Student: The target is Nuclear receptor-binding protein-like, from Bilateria.

Target sequence: MDTEEGVEVVWNEVQFSERKNFKLQEEKVKAVFDNLIQLEHLNIVKFHKYWADVKENKARVIFITEYMSSGSLKQFLKKTKKNHKTMNEKAWKRWCTQILSALSYLHSCDPPIIHGNLTCDTIFIQHNGLIKIGSVFDLKRLT

Starting binder: MEEDEESELEEIIEEVVKILMKLLKGPSSPEDAEKQIRKVKRRVRKSKLRPVYEWSVIQLLELLMEIFRDDDD

Backbone model:
Amino acid sequence: MDTEEGVEVVWNEVQFSERKNFKLQEEKVKAVFDNLIQLEHLNIVKFHKYWADVKENKARVIFITEYMSSGSLKQFLKKTKKNHKTMNEKAWKRWCTQILSALSYLHSCDPPIIHGNLTCDTIFIQHNGLIKIGSVFDLKRLT
Amino acid sequence: MEEDEESELEEIIEEVVKILMKLLKGPSSPEDAEKQIRKVKRRVRKSKLRPVYEWSVIQLLELLMEIFRDDDD
Repeated sequence: MDTEEGVEVVWNEVQFSERKNFKLQEEKVKAVFDNLIQLEHLNIVKFHKYWADVKENKARVIFITEYMSSGSLKQFLKKTKKNHKTMNEKAWKRWCTQILSALSYLHSCDPPIIHGNLTCDTIFIQHNGLIKIGSVFDLKRLT
Repeated sequence: MEEDEESELEEIIEEVVKILMKLLKGPSSPEDAEKQIRKVKRRVRKSKLRPVYEWSVIQLLELLMEIFRDDDD
């Protein structure tokens, strides 16, 4: 885990395929990530910045997102199942409401954004129990 | 959001939470989870919700299905 600008952040990397027309692929990547920087919602993991690292017709993109201290929803559910515990109804309602709020925000954009990678691996929990969905959608389309 | 749309969205959320609580109380069954989720999907598609909320609830339901399908990890 790395700390940048006095806040805790996570460094992420995406490798891209080797293609002869790398310039076109770079333009698509920039368009996607520039839109991600503009997203601002309490229940969406904050996307801070990105840059490309290009060598010999290979490319990777490094991007910085906020750190989610309590891990993913999948990790939480596995731990809860292992311990034979369950969250109460009020907590589940809060999580569903928060996920719906984030999704509605994306769907209300012009043009609407459909989250293409919404899974329990890409939903995260903050130290205060707040739920946030991951901010980097549909990475397969970029690679 | 219109008052009756907000009320219907809240009722759908309550139904989703009831299904989730029922399925999480004991060993989950993918078949039972899928049956319950299909019922809610039909209600959502018959509702007067605007597409922005209909799409959001459908995505939430798909996420819940994944949770129960991955239960054998």

All structures and binding effects here are computed predictions, not experimental findings.

What happens with M to R at position 21 and Q to A at position 59?

Tutor: This mutant is predicted to be tolerated, with no real change, so the start remains the incumbent. R21 trades contact with target N88 and W92 for a salt bridge to E89. A59 gives up glutamine's hydrogen bonds to target H107 and the H115 backbone. A gain might be offsetting a loss.

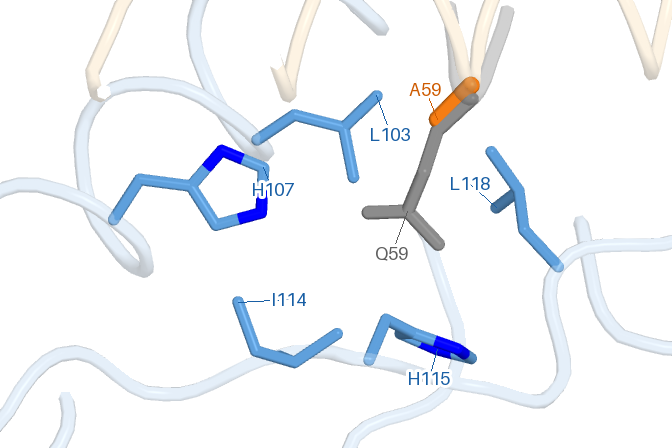
Q to A at binder position 59 near target L103, H107 and H115, with the old side chain gray, the new one orange and target residues blue. Each close-up shows one of several predicted models, with close polar atoms joined by dashes; the text counts only contacts that most of the models share.

Student: And S to Y at position 56?

Tutor: That is predicted to be severely damaging. S56, in the binder's third helix, hydrogen-bonds to target S104 and H107. Tyrosine touches both without those bonds, and binder V52 and Y53 lose contact with S104. The ring probably cannot fit where the small hydroxyl does.

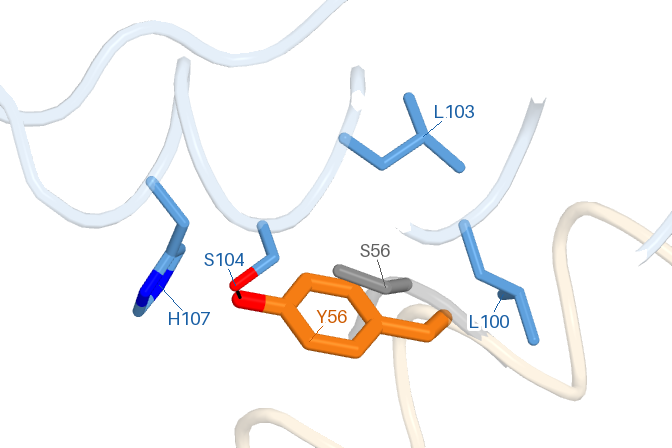
S to Y at binder position 56, with target L103, S104 and H107.

Student: What about L to V at position 60 with E to S at position 66?

Tutor: The pair is computed to be unfavorable. L60 rests against target C96, I99 and L100, while the shorter valine reaches only L100. S66 loses glutamate's contact with target T119 and its hydrogen bond to the C120 backbone. Either loss could be responsible.

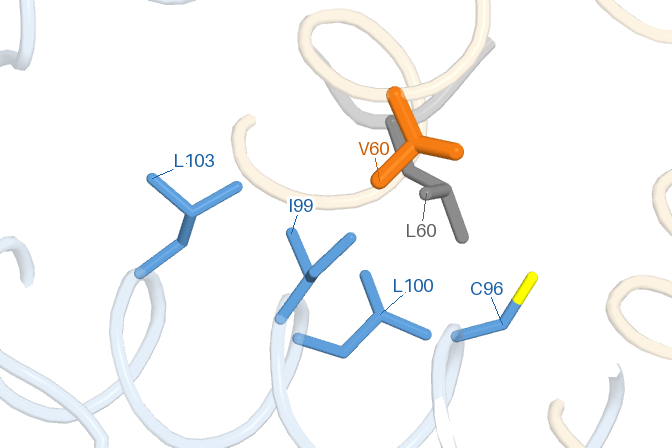
L to V at binder position 60, with target C96, I99 and L100.

Student: Suppose we take L to I at position 60 and D to N at position 70?

Tutor: This mutant is also predicted to be damaging. Isoleucine keeps target I99 and L100 but misses C96, and neither residue at position 70 touches the target steadily. Leucine and isoleucine are equal in size, so side-chain shape may matter here.

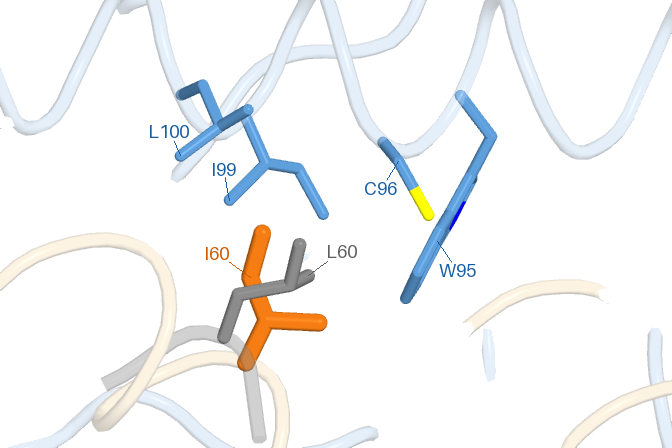
L to I at binder position 60, with target C96, I99 and L100.

Student: How do M to F at position 21 and L to Y at position 60 fare?

Tutor: They are computed to be strongly unfavorable. Y60 keeps leucine's target neighbors, but F21 exchanges target W92 for E89, binder L20 also loses W92, and S56 loses its bond to the target S104 side chain. The bulky rings may shift the binder.

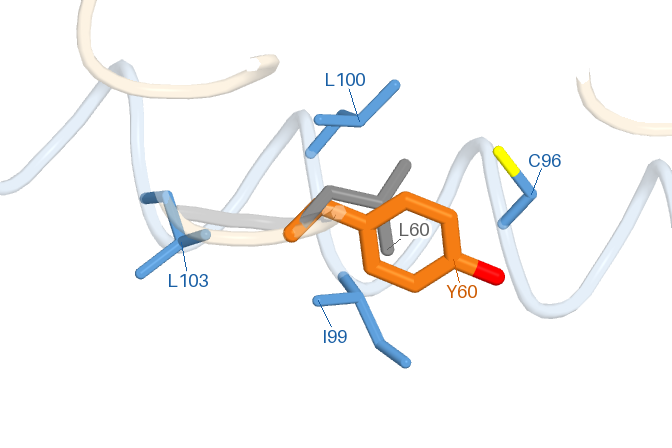
L to Y at binder position 60, with target C96, I99 and L100.

Student: What does D to I at position 70 do?

Tutor: It is predicted to be advantageous, and this mutant becomes the incumbent. Neither residue makes steady target contact, and changes elsewhere are mixed, so the contacts do not explain the gain. Possibly isoleucine suits the helix, or the nearby target L77, better than a charged aspartate.

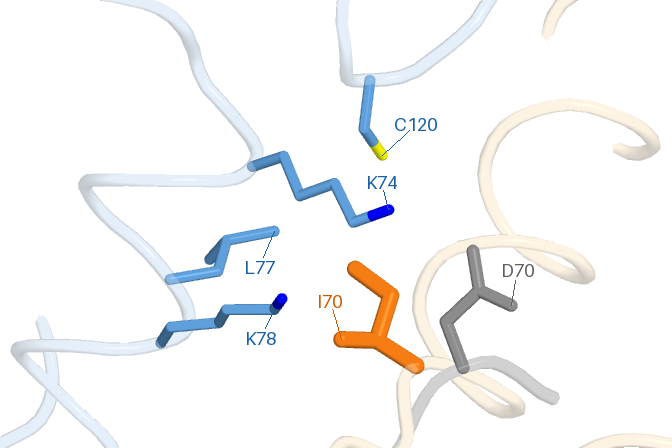
D to I at binder position 70, with target K74, L77 and C120.

Student: On that background, what about L to E at position 9 and E to A at position 66?

Tutor: Together they are computed to be unfavorable. L9, in the first helix, only grazes target L100, and glutamate loses even that. A66 no longer reaches target T119. The cost cannot be assigned to either replacement alone.

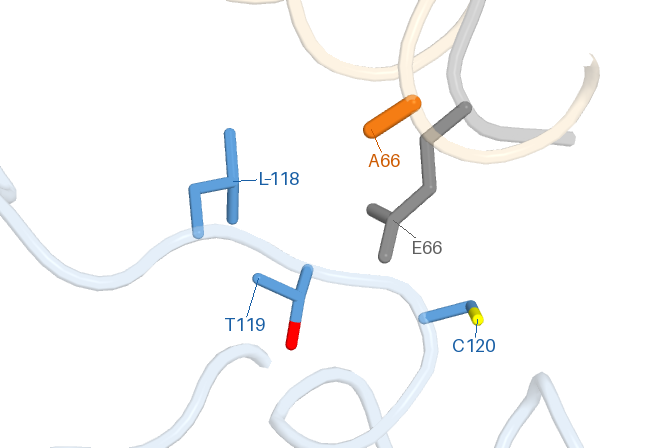
E to A at binder position 66, with target T119 and C120.

Student: And E to D at position 10 with L to H at position 60?

Tutor: The prediction is that these are severely damaging. In the incumbent, E10 forms a salt bridge with target K93, and L60 meets C96 and I99. The mutant has no reliable modelled placement, so its contacts are unknown. A polar histidine plausibly suits that hydrophobic patch poorly.

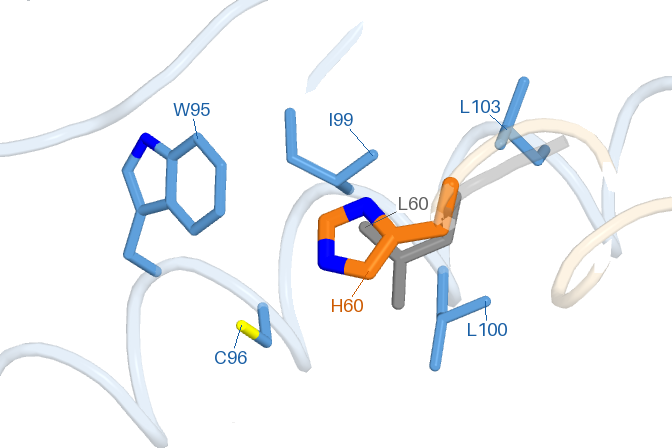
L to H at binder position 60, with target C96, I99 and L100.

Student: What comes of S to L at position 56 and E to Q at position 66?

Tutor: That combination is computed to be highly unfavorable. Q66 keeps target T119 and hydrogen-bonds to the C120 backbone. L56 retains target L103 but loses serine's bonds to S104 and H107. As with tyrosine, binder V52 and Y53 lose S104, which points toward crowding at position 56.

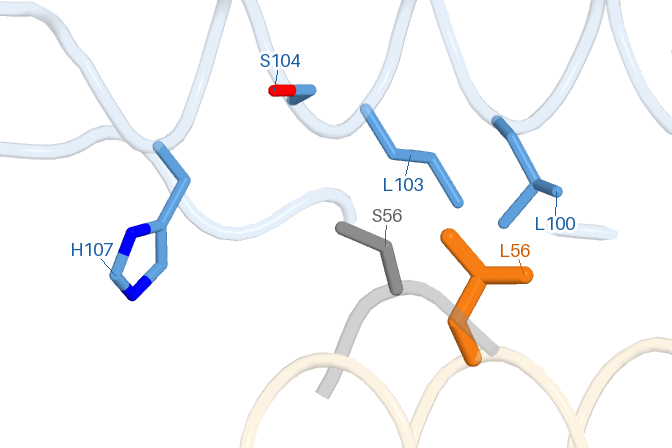
S to L at binder position 56, with target L103, S104 and H107.

Student: How about E to A at position 66 with I to Y at position 67?

Tutor: This mutant is predicted to be damaging. Y67 touches target L77 and C120 just as isoleucine does, while A66 again loses T119. Every mutant that shortens E66 falls behind, suggesting its reach is useful, though each carries another replacement.

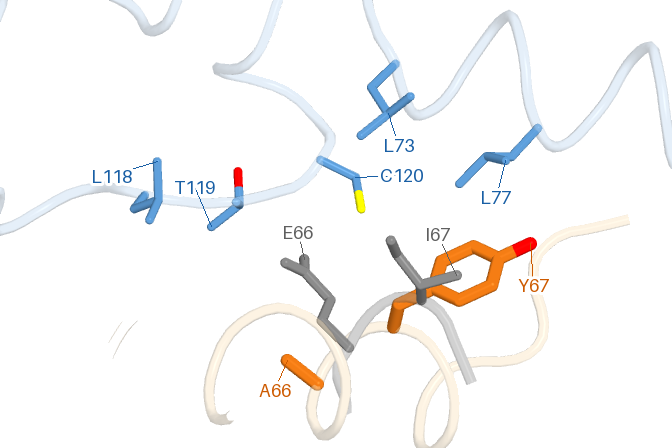
I to Y at binder position 67 and E to A at position 66, with target L77, T119 and C120.

Student: What about I to V at position 67 and D to L at position 71?

Tutor: These are computed to be favorable, and both carry forward in a new incumbent. V67 keeps target L77 but loses C120. L71 meets L77, where aspartate had no steady contact. Binder I70 now reaches target K74 and L77, and the D72 backbone hydrogen-bonds to target K81. The helix end seems to gather hydrophobic side chains around L77, although neither replacement can take sole credit.

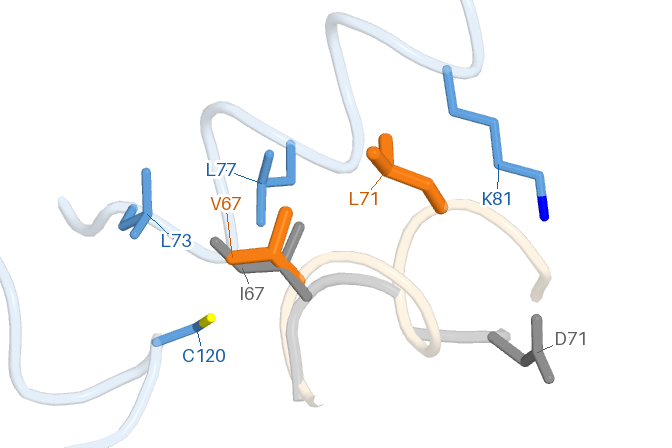
I to V at binder position 67 and D to L at position 71, with target L77, K81 and C120.

Student: And W to R at position 55 with Q to M at position 59?

Tutor: They are predicted to be tolerated, leaving the incumbent in place. R55 keeps target H107 and swaps P112 for I114. M59 loses glutamine's hydrogen bonds but lies against target L103, H115 and L118. Given the earlier alanine, those bonds appear dispensable.

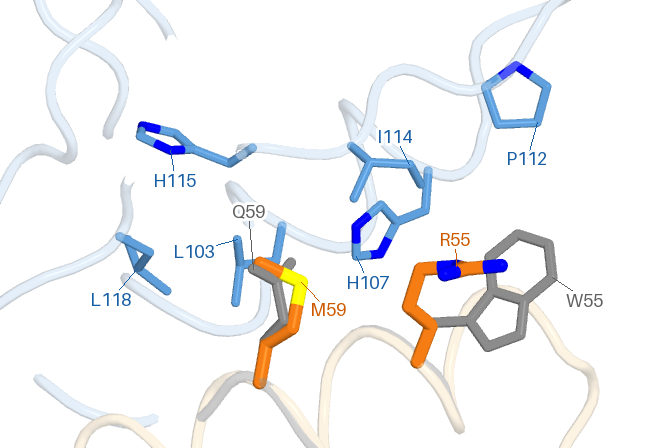
Q to M at binder position 59 and W to R at position 55, with target H107, I114, H115 and L118.

Student: What follows from K to D at position 18 and D to N at position 73?

Tutor: The effect is computed to be neutral. K18 only brushes target E89, so aspartate has little to lose. Position 73 hydrogen-bonds to target K81 through its backbone, which asparagine does too.

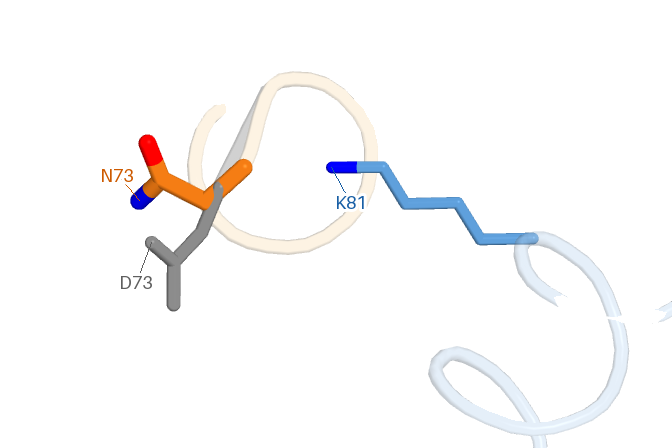
D to N at binder position 73, with target K81.

Student: What about I to V at position 12 with W to R at position 55?

Tutor: This pair is predicted to be tolerated, without a clear gain. Position 12 has no steady target contact either way, and R55 again trades target P112 for I114 while holding H107.

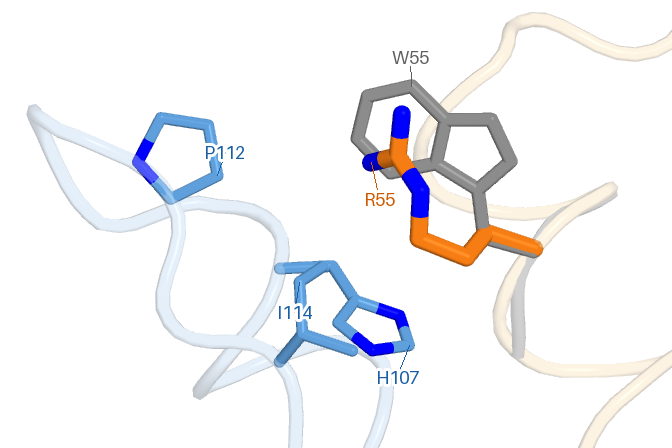
W to R at binder position 55, with target H107, P112 and I114.

Student: And W to R at position 55 alone?

Tutor: By itself it is computed to be neutral, so W55 stays. Arginine keeps only target H107, suggesting that tryptophan's contact with P112 adds little.

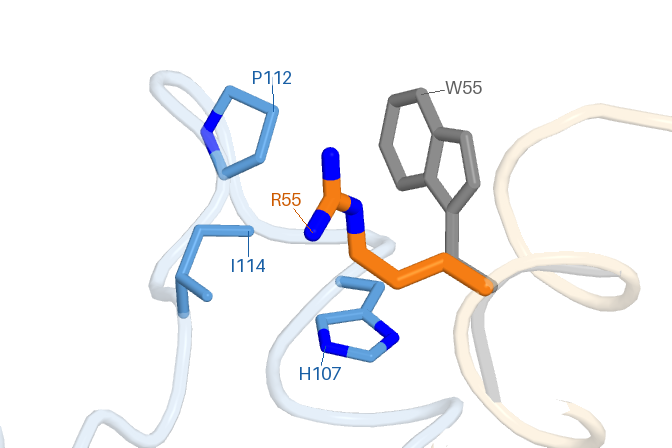
W to R at binder position 55, with target H107, P112 and I114.

Student: How do L to T at position 20 and S to F at position 56 fare?

Tutor: They are predicted to be severely damaging. T20 keeps leucine's contact with target W92 and adds a hydrogen bond to it. F56 touches target L100, L103, S104 and H107 but loses serine's bonds, and binder V52 and Y53 again lose S104. Crowding is the likely cause.

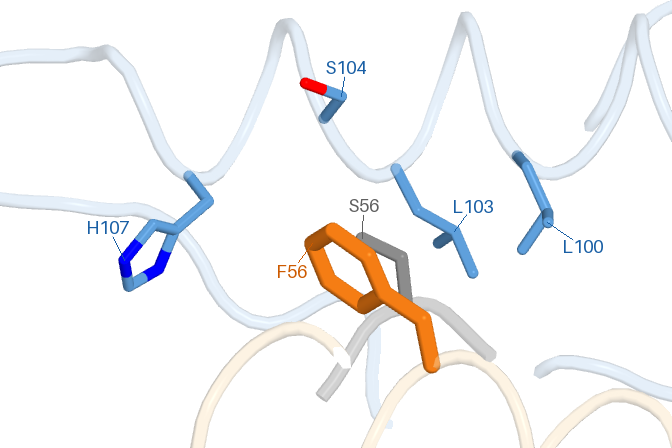
S to F at binder position 56, with target L100, L103, S104 and H107.

Student: Which design is best overall?

Tutor: The incumbent, with I to V at position 67, D to I at position 70 and D to L at position 71. It is predicted to improve on the start, with a confidently modelled interface.

Final binder: MEEDEESELEEIIEEVVKILMKLLKGPSSPEDAEKQIRKVKRRVRKSKLRPVYEWSVIQLLELLMEVFRILDD

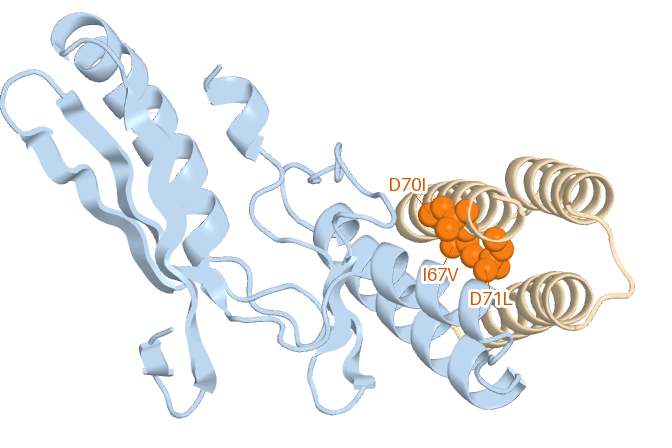
The final complex, with the target pale blue, the binder pale orange and side chains that differ from the start as orange spheres.

Student: So what does this target want from a binder?

Tutor: The predictions favor a third helix with a small hydrogen-bonding serine at position 56, facing target S104 and H107, and leucine at position 60, against C96 and I99. They favor keeping a long side chain such as E66 beside target T119 and C120, and aliphatic residues at positions 67, 70 and 71 around L77.

Binder L63 and the first helix's I13, V17 and L20 add hydrophobic contact, though their preferences are largely unexplored. Positions 55 and 59 appear permissive. The predictions argue most firmly against bulk at position 56 and, from paired replacements only, against replacing L60 or shortening E66.